# Mutating a minibinder against a polymerase beta nucleotidyltransferase domain

The target is a polymerase beta nucleotidyltransferase domain-containing protein from Bacillota.

Target sequence: MNTLTKSNKMIVKQIRERMELFESFEQVYLFGSVLNFSTTYNDIDILIIYKEYSSEIGEQFKIIAEELGKVCGSFIDLTALSVEEEKDVVFLKKLKSHYLQMK

Starting binder: MKKKEFQISDNISIVISLSENMVTLELRSKGSHPLFFSFSRERYDEKFGNGELTDSTLIEVYREKAKRFEEKFDSESSRLAEFLNELKNQ

This is the structural model for those sequences.
Amino acid sequence: MNTLTKSNKMIVKQIRERMELFESFEQVYLFGSVLNFSTTYNDIDILIIYKEYSSEIGEQFKIIAEELGKVCGSFIDLTALSVEEEKDVVFLKKLKSHYLQMK
Amino acid sequence: MKKKEFQISDNISIVISLSENMVTLELRSKGSHPLFFSFSRERYDEKFGNGELTDSTLIEVYREKAKRFEEKFDSESSRLAEFLNELKNQ
């Protein structure tokens, strides 16, 4: 069974159809094995960047997690950090363009 | 939804939430913006059983996520390093 390849295409589509979920967030990226056309991957890796922290960011993150978990299945792996923390970790630069920017 | 907050040290706390489909971690430290992680409740249940929140299982989940984050991105950020150092003292 090689449904994982079909899952990659469906995952991108499902996220694109739900971009309003990310209205409060600055940037959204897919990265990791989900972007390879190989037949396997461990997780669907999503990076979310927020600009200003508020309690709404925490609440909206949980809503996003639940909605994507319902639709995209059990391998969703979400990470959110602020613009300031991204500057410290240099996450996107270390990906060397191996990401798909969705927002 | 089940929710627990853990004070790891004076500077570090973790809020862990379980919902129907997801486990969510909010990692806070003084002077920084929170980090958030979320992953499937199904994978949590498979690894830890009936999905109950216990301090040891949730800390182990956080440690594994933090370790994989550091390995994957090889960050020398002082804030991430601070989180990982606090966890090593558990």

All structures here, and all judgments of whether a mutation strengthens, weakens or preserves binding, come from computation rather than measurement.

## The binder's sheet and nearby loops

Each step mutates the reference, the best binder so far, which begins as the starting design. Step 1 puts valine in place of Thr24, a third-strand residue resting on the target's Phe61 and Lys62. Relative to the reference, this is predicted to be neutral for binding. Valine has nearly the same shape and keeps both contacts, suggesting that the hydroxyl contributes little. The reference is unchanged.

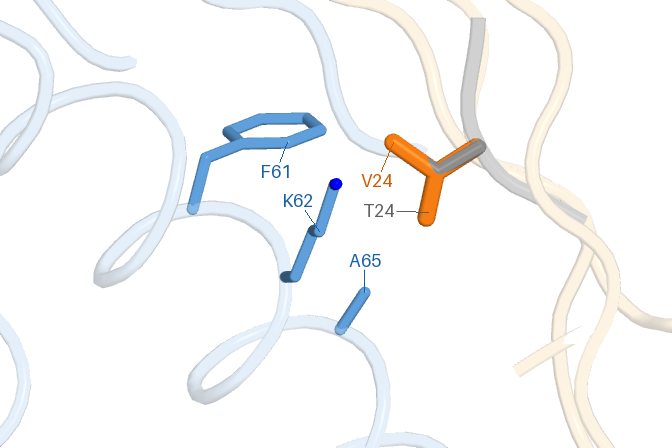
Valine in place of Thr24 near target Phe61, Lys62 and Ala65, with the old side chain gray, the new one orange and target residues blue. In every panel, a dashed line is a polar contact in that particular model; the description keeps to bonds found in a majority of the models.

Step 2 puts tyrosine in place of Phe73, a loop residue lying against the target's Phe31, Phe91 and Leu95. The variant is predicted to bind far less strongly and is dropped. Tyrosine holds on to Phe91 alone, probably because this greasy patch accommodates a hydroxyl poorly.

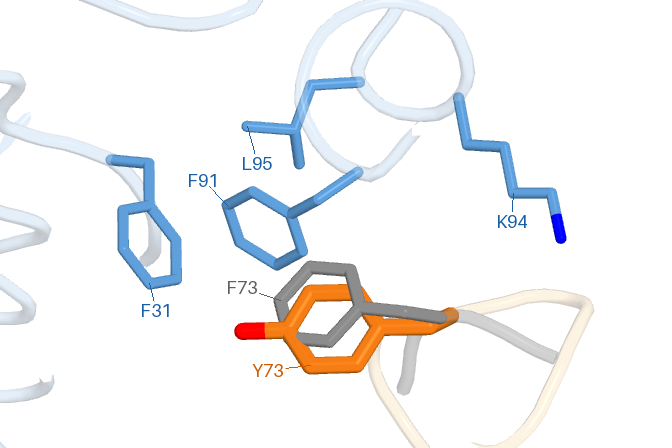
Tyrosine in place of Phe73, with target Phe31, Phe91, Lys94 and Leu95.

Step 3 combines leucine in place of Glu20, threonine in place of Met22, methionine in place of Pro34 and isoleucine in place of Phe37. In the reference, Glu20 sits near the target's like-charged Glu66, Met22 touches its Ala65 and Ile76, Pro34 meets its Tyr50 and Tyr53, and Phe37 covers its Thr79. With these mutations, predicted affinity falls sharply. No reliable complex emerges, so contacts cannot identify the cause, and the set is discarded.

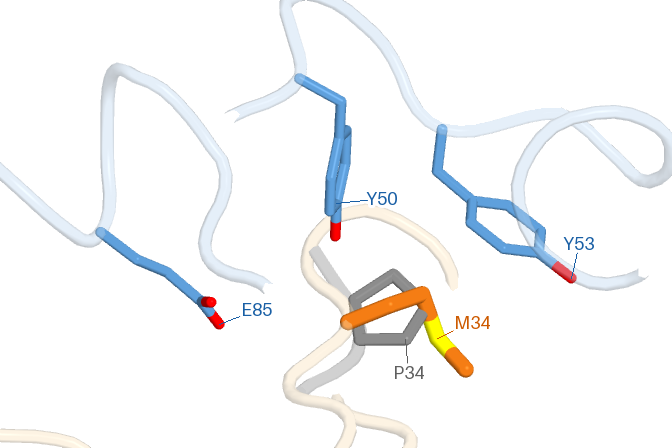
Methionine in place of Pro34, with target Tyr50, Tyr53 and Glu85.

Step 4 tests leucine in place of Phe37, the fourth-strand residue over target Thr79. The mutation is likely neutral for predicted binding, and the reference stands. Leucine still reaches Thr79, so an aromatic ring seems unnecessary here.

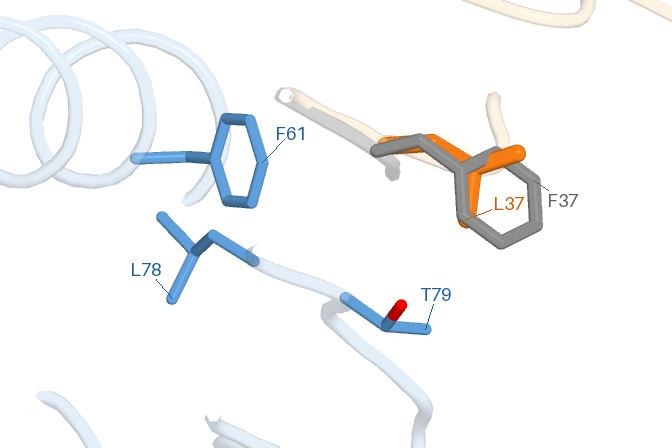
Leucine in place of Phe37, with target Phe61, Leu78 and Thr79.

## The interface rim and the paired strand

Step 5 puts glutamate in place of Ser75, a loop residue touching the target's Val89. The variant is expected to bind about as strongly and is not kept. Glutamate finds no lasting partner, which suggests that the Val89 contact is dispensable.

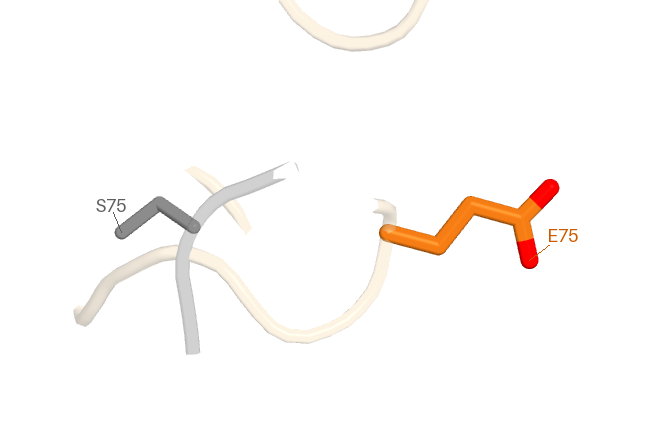
Glutamate in place of Ser75, with the old binder laid onto the new pose and no target residue close enough to draw.

Step 6 brings glycine in place of Met22, proline in place of Ser38, glutamate in place of Lys65 and glutamine in place of Glu76. Met22 rests on target Ala65 and Ile76, while Ser38 touches target Phe61 and pairs backbone to backbone with target Leu78. Lys65 forms a salt bridge with target Asp77, and Glu76 only grazes target Lys94. With this set, modelled affinity drops steeply, so it is rejected. There is no trustworthy pose to inspect. Proline lacks the amide hydrogen used in strand pairing, and glutamate could repel Asp77, but neither effect is isolated.

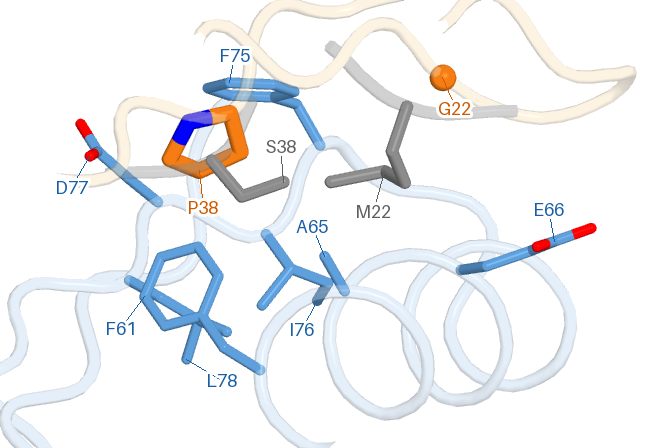
Proline in place of Ser38 and glycine in place of Met22, with target residues including Phe61, Ala65, Ile76 and Leu78.

Step 7 puts lysine in place of Arg79, which reaches from the binder's third helix to form a salt bridge with target Glu85. The mutation is predicted to be neutral, leaving the reference in place. Lysine makes no steady contact, so that bridge appears to add little.

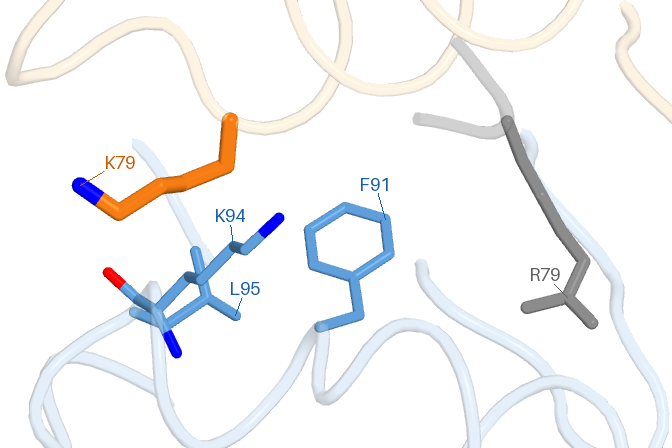
Lysine in place of Arg79, with the old binder laid onto the new pose and target Phe91, Lys94 and Leu95 drawn.

Step 8 puts valine in place of Phe36. This fourth-strand residue nestles among the target's Tyr50, Tyr53, Gly58, Phe61 and Ala80, and its backbone hydrogen-bonds to that of Ala80. The variant is predicted to bind much more weakly and is dropped. It yields no convincing complex, plausibly because valine is too short to fill the aromatic pocket.

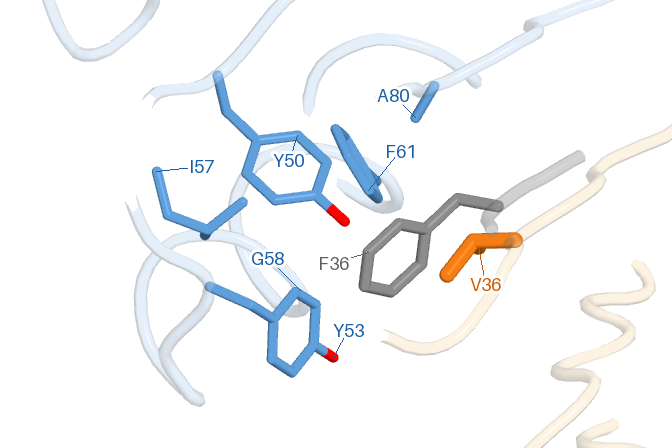
Valine in place of Phe36, with target residues including Tyr50, Tyr53, Phe61 and Ala80.

Step 9 tries serine in place of Phe37, again over target Thr79. With serine, computed affinity falls, and the reference stays. The new residue only skims the target's Phe61, Leu78 and Thr79. Since leucine is tolerated, the position probably prefers a sizeable nonpolar side chain.

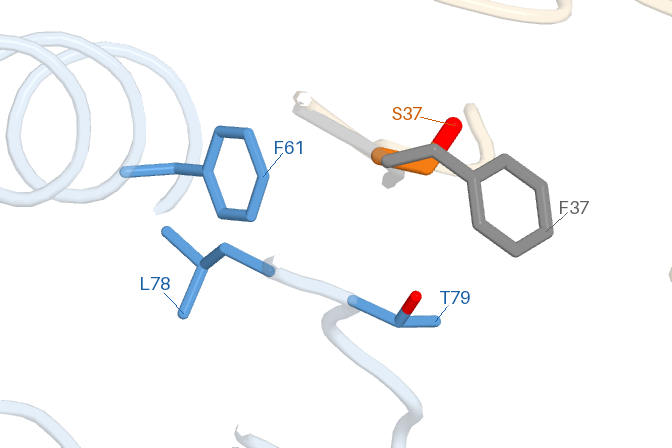
Serine in place of Phe37, with target Phe61, Leu78 and Thr79.

## The binder's second helix and the target's aromatic residues

Step 10 introduces lysine in place of Leu35, lysine in place of Glu42, alanine in place of Phe69 and arginine in place of Lys72. Leu35 touches target Leu81 and Glu85, Glu42 touches target Ser74, Phe69 lies on target Thr79 and Phe91, and Lys72 pairs with target Asp45. The combination is predicted to be detrimental and is not kept. Lys35 gains a salt bridge to Glu85 but leaves Leu81, and Lys42 adds target Phe75. Arg72 keeps Asp45 and reaches target Phe31 and Phe91, while Ala69 loses hold of the target. The lost hydrophobic packing may outweigh the gains, though no single mutation can be blamed.

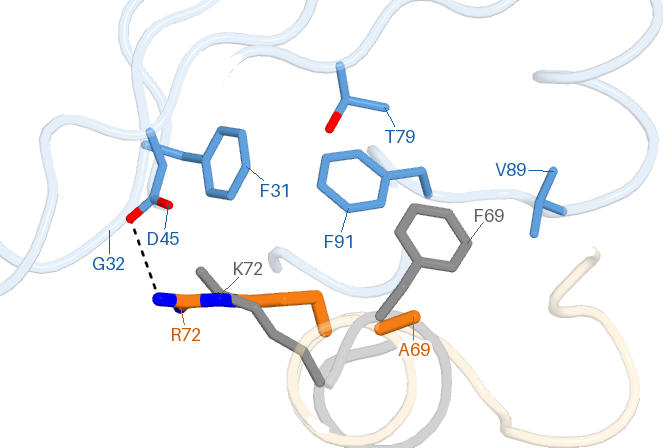
Arginine in place of Lys72 and alanine in place of Phe69, with target residues including Phe31, Asp45, Thr79 and Phe91.

Step 11 combines asparagine in place of Glu26, tyrosine in place of Phe36, alanine in place of Lys72 and tyrosine in place of Phe73. Glu26 hardly reaches target Tyr53, Lys72 bridges to target Asp45, and the phenylalanines occupy the sites around target Phe61 and Phe91. The variant is expected to bind far less strongly and is discarded. Its pose is too uncertain to interpret. Tyr73 is damaging alone, so this says little about Tyr36 or the others.

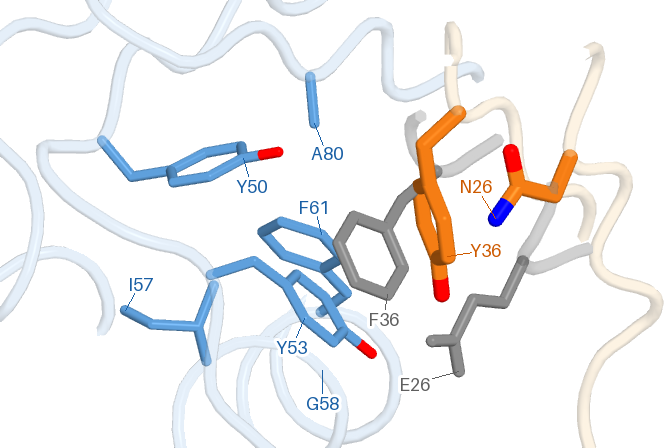
Tyrosine in place of Phe36 and asparagine in place of Glu26, with target residues including Tyr50, Tyr53 and Phe61.

Step 12 puts isoleucine in place of Phe36, in the pocket lined by target Tyr50, Tyr53 and Phe61. With isoleucine, predicted affinity falls a long way, and the reference is retained. As with valine, no dependable complex forms. Being hydrophobic seems insufficient here, and the ring's reach and flat shape probably matter.

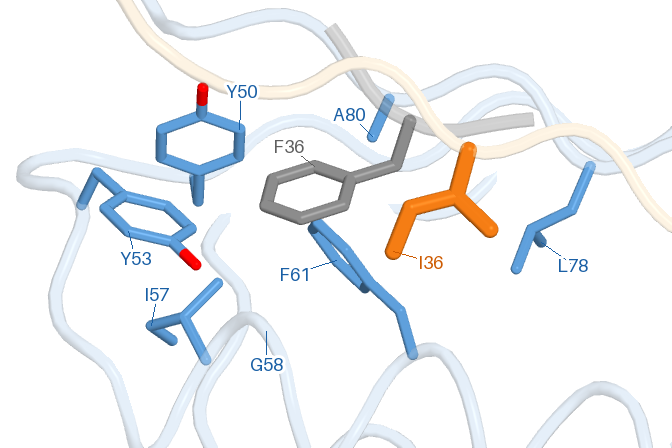
Isoleucine in place of Phe36, with target residues including Tyr50, Tyr53, Phe61 and Leu78.

Step 13 puts lysine in place of Ser38, which sits against target Phe61 and pairs with the backbone of target Leu78. The mutation is predicted to be strongly detrimental and is dropped. No credible pose results. A long, charged side chain may not fit where the strands meet so closely.

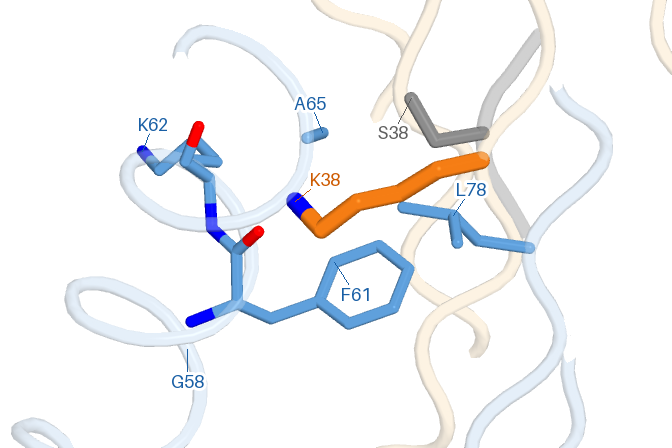
Lysine in place of Ser38, with the variant laid onto the earlier design's pose and target residues including Phe61, Lys62 and Leu78.

## Along the target helix from Lys62 to Lys70

Step 14 puts tyrosine in place of Ser17, a second-strand residue that only brushes target Lys62. The variant is predicted to bind more strongly and becomes the reference. Tyrosine now lies against Lys62, and the binder's Lys3 is no longer close to that like charge. An aromatic ring suits both the hydrocarbon stem and the charge of lysine, which may explain the gain.

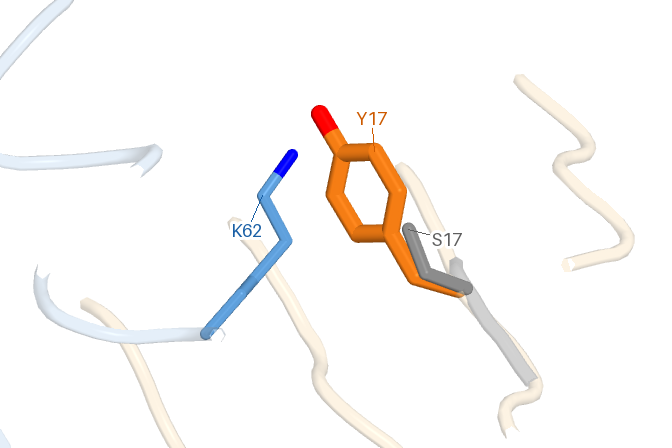
Tyrosine in place of Ser17, with target Lys62.

Step 15 brings threonine in place of Tyr17, tyrosine in place of Asn21, valine in place of Phe39 and glycine in place of Asp74. Tyr17 rests on target Lys62, and Asn21 hydrogen-bonds to target Glu66. Phe39 and Asp74 scarcely touch target Ile76 and Lys94, respectively. With these mutations, computed affinity stays about where it was, so the Tyr17 reference remains. Thr17 still touches Lys62, while Tyr21 keeps a backbone hydrogen bond to Glu66 and spreads onto target Gly69 and Lys70. Val39 has no steady contact, and Gly74 stays marginal. Gains and losses may cancel, or Tyr17 may be replaceable in this setting.

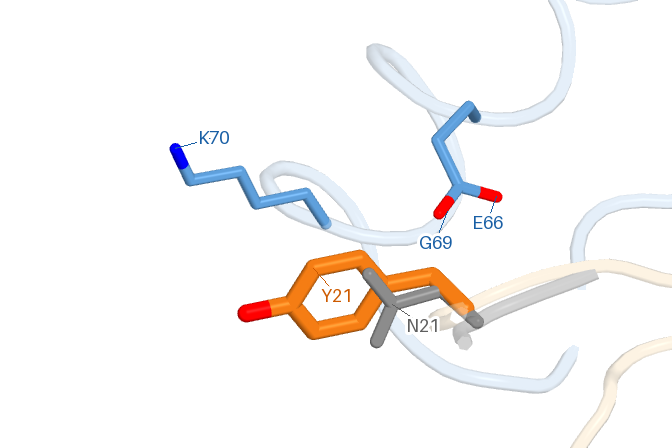
Tyrosine in place of Asn21, with target Glu66, Gly69 and Lys70.

Step 16 combines serine in place of Met22, valine in place of Thr24, methionine in place of Phe37 and arginine in place of Lys65. Met22 lies on target Ala65, Gly69 and Ile76, Thr24 on target Phe61 and Lys62, and Phe37 on target Thr79, while Lys65 pairs with target Asp77. The set is predicted to be beneficial and becomes the reference.

Ser22 keeps Ala65 and hydrogen-bonds to target Glu66 through both backbone and side chain, and the binder's Asn21 now reaches target Gly69 and Lys70. Val24 and Arg65 preserve their predecessors' contacts. Met37 makes only slight contact, so any need for nonpolar bulk there may have little to do with Thr79. The bonds to Glu66 are a plausible source of the gain, but Ser22 is never tested alone.

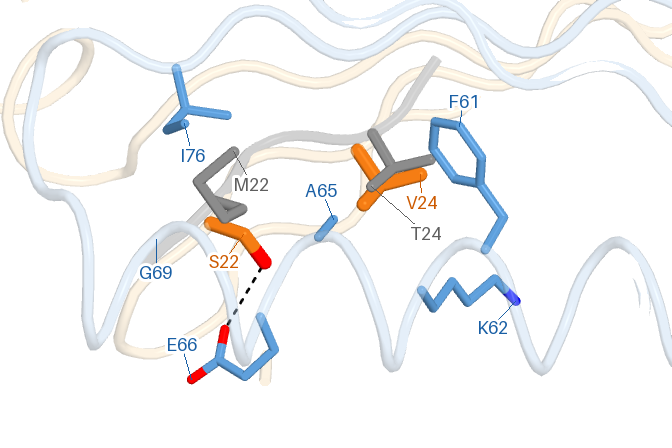
Serine in place of Met22 and valine in place of Thr24, with target residues including Phe61, Lys62, Ala65 and Glu66.

Step 17 introduces serine in place of Asn21, asparagine in place of Ser40, glutamate in place of Arg68 and isoleucine in place of Phe73. Asn21 hydrogen-bonds to target Glu66, and Ser40 to the backbone of target Ser74. Arg68 forms salt bridges with target Asp43, Asp45 and Asp77, and Phe73 lies on target Phe31, Leu47, Thr79 and Phe91. The variant is predicted to bind far less strongly and is rejected. Ser21 and Asn40 lose those hydrogen bonds, Glu68 brings a negative charge next to Asp77, and Ile73 touches only target Val89 and Phe91. The charge reversal and the lost ring are both likely contributors, though their shares are unknown.

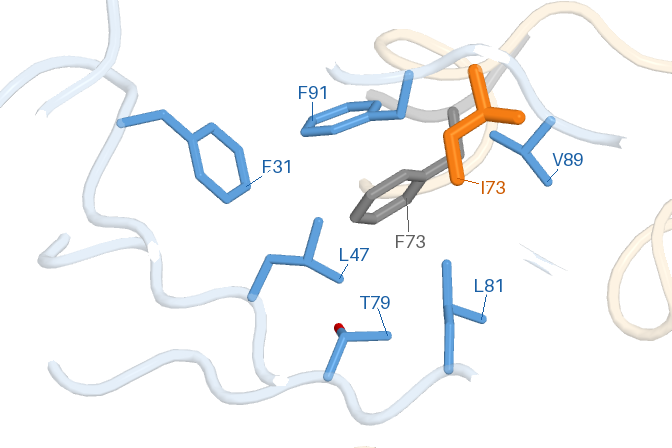
Isoleucine in place of Phe73, with target residues including Phe31, Leu47, Val89 and Phe91.

## What the target wants from a binder

The best design comes from step 16 and carries Tyr17, Ser22, Val24, Met37 and Arg65. Its modelled interface is confident, and it is predicted to bind far more strongly than the starting design.

Final binder: MKKKEFQISDNISIVIYLSENSVVLELRSKGSHPLFMSFSRERYDEKFGNGELTDSTLIEVYRERAKRFEEKFDSESSRLAEFLNELKNQ

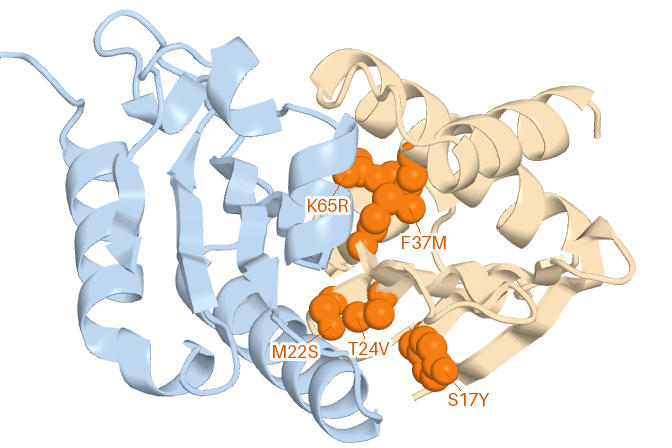
The whole final complex, with the target pale blue, the binder pale orange and side chains that differ from the start as orange spheres.

The predictions favor phenylalanine at binder position 36, against target Tyr53 and Phe61, and at 73, against target Phe31 and Phe91. They favor a binder strand paired with target Leu78 and Ala80, with a small serine at 38 and a sizeable nonpolar residue at 37. Along the target's helix, they favor tyrosine at 17 against Lys62 and, less certainly, hydrogen-bonding residues at 21 and 22 facing Glu66. The target's Asp43, Asp45 and Asp77 appear to suit positive residues at binder positions 43, 65, 68 and 72, although none is tested alone. Positions 24, 75 and 79 tolerate the mutations tried.

The predictions argue against valine or isoleucine at 36, serine at 37, lysine at 38 and tyrosine at 73. On evidence from combined mutations only, they also discourage proline in the paired strand, alanine at 69 and negative charge facing the target's aspartates.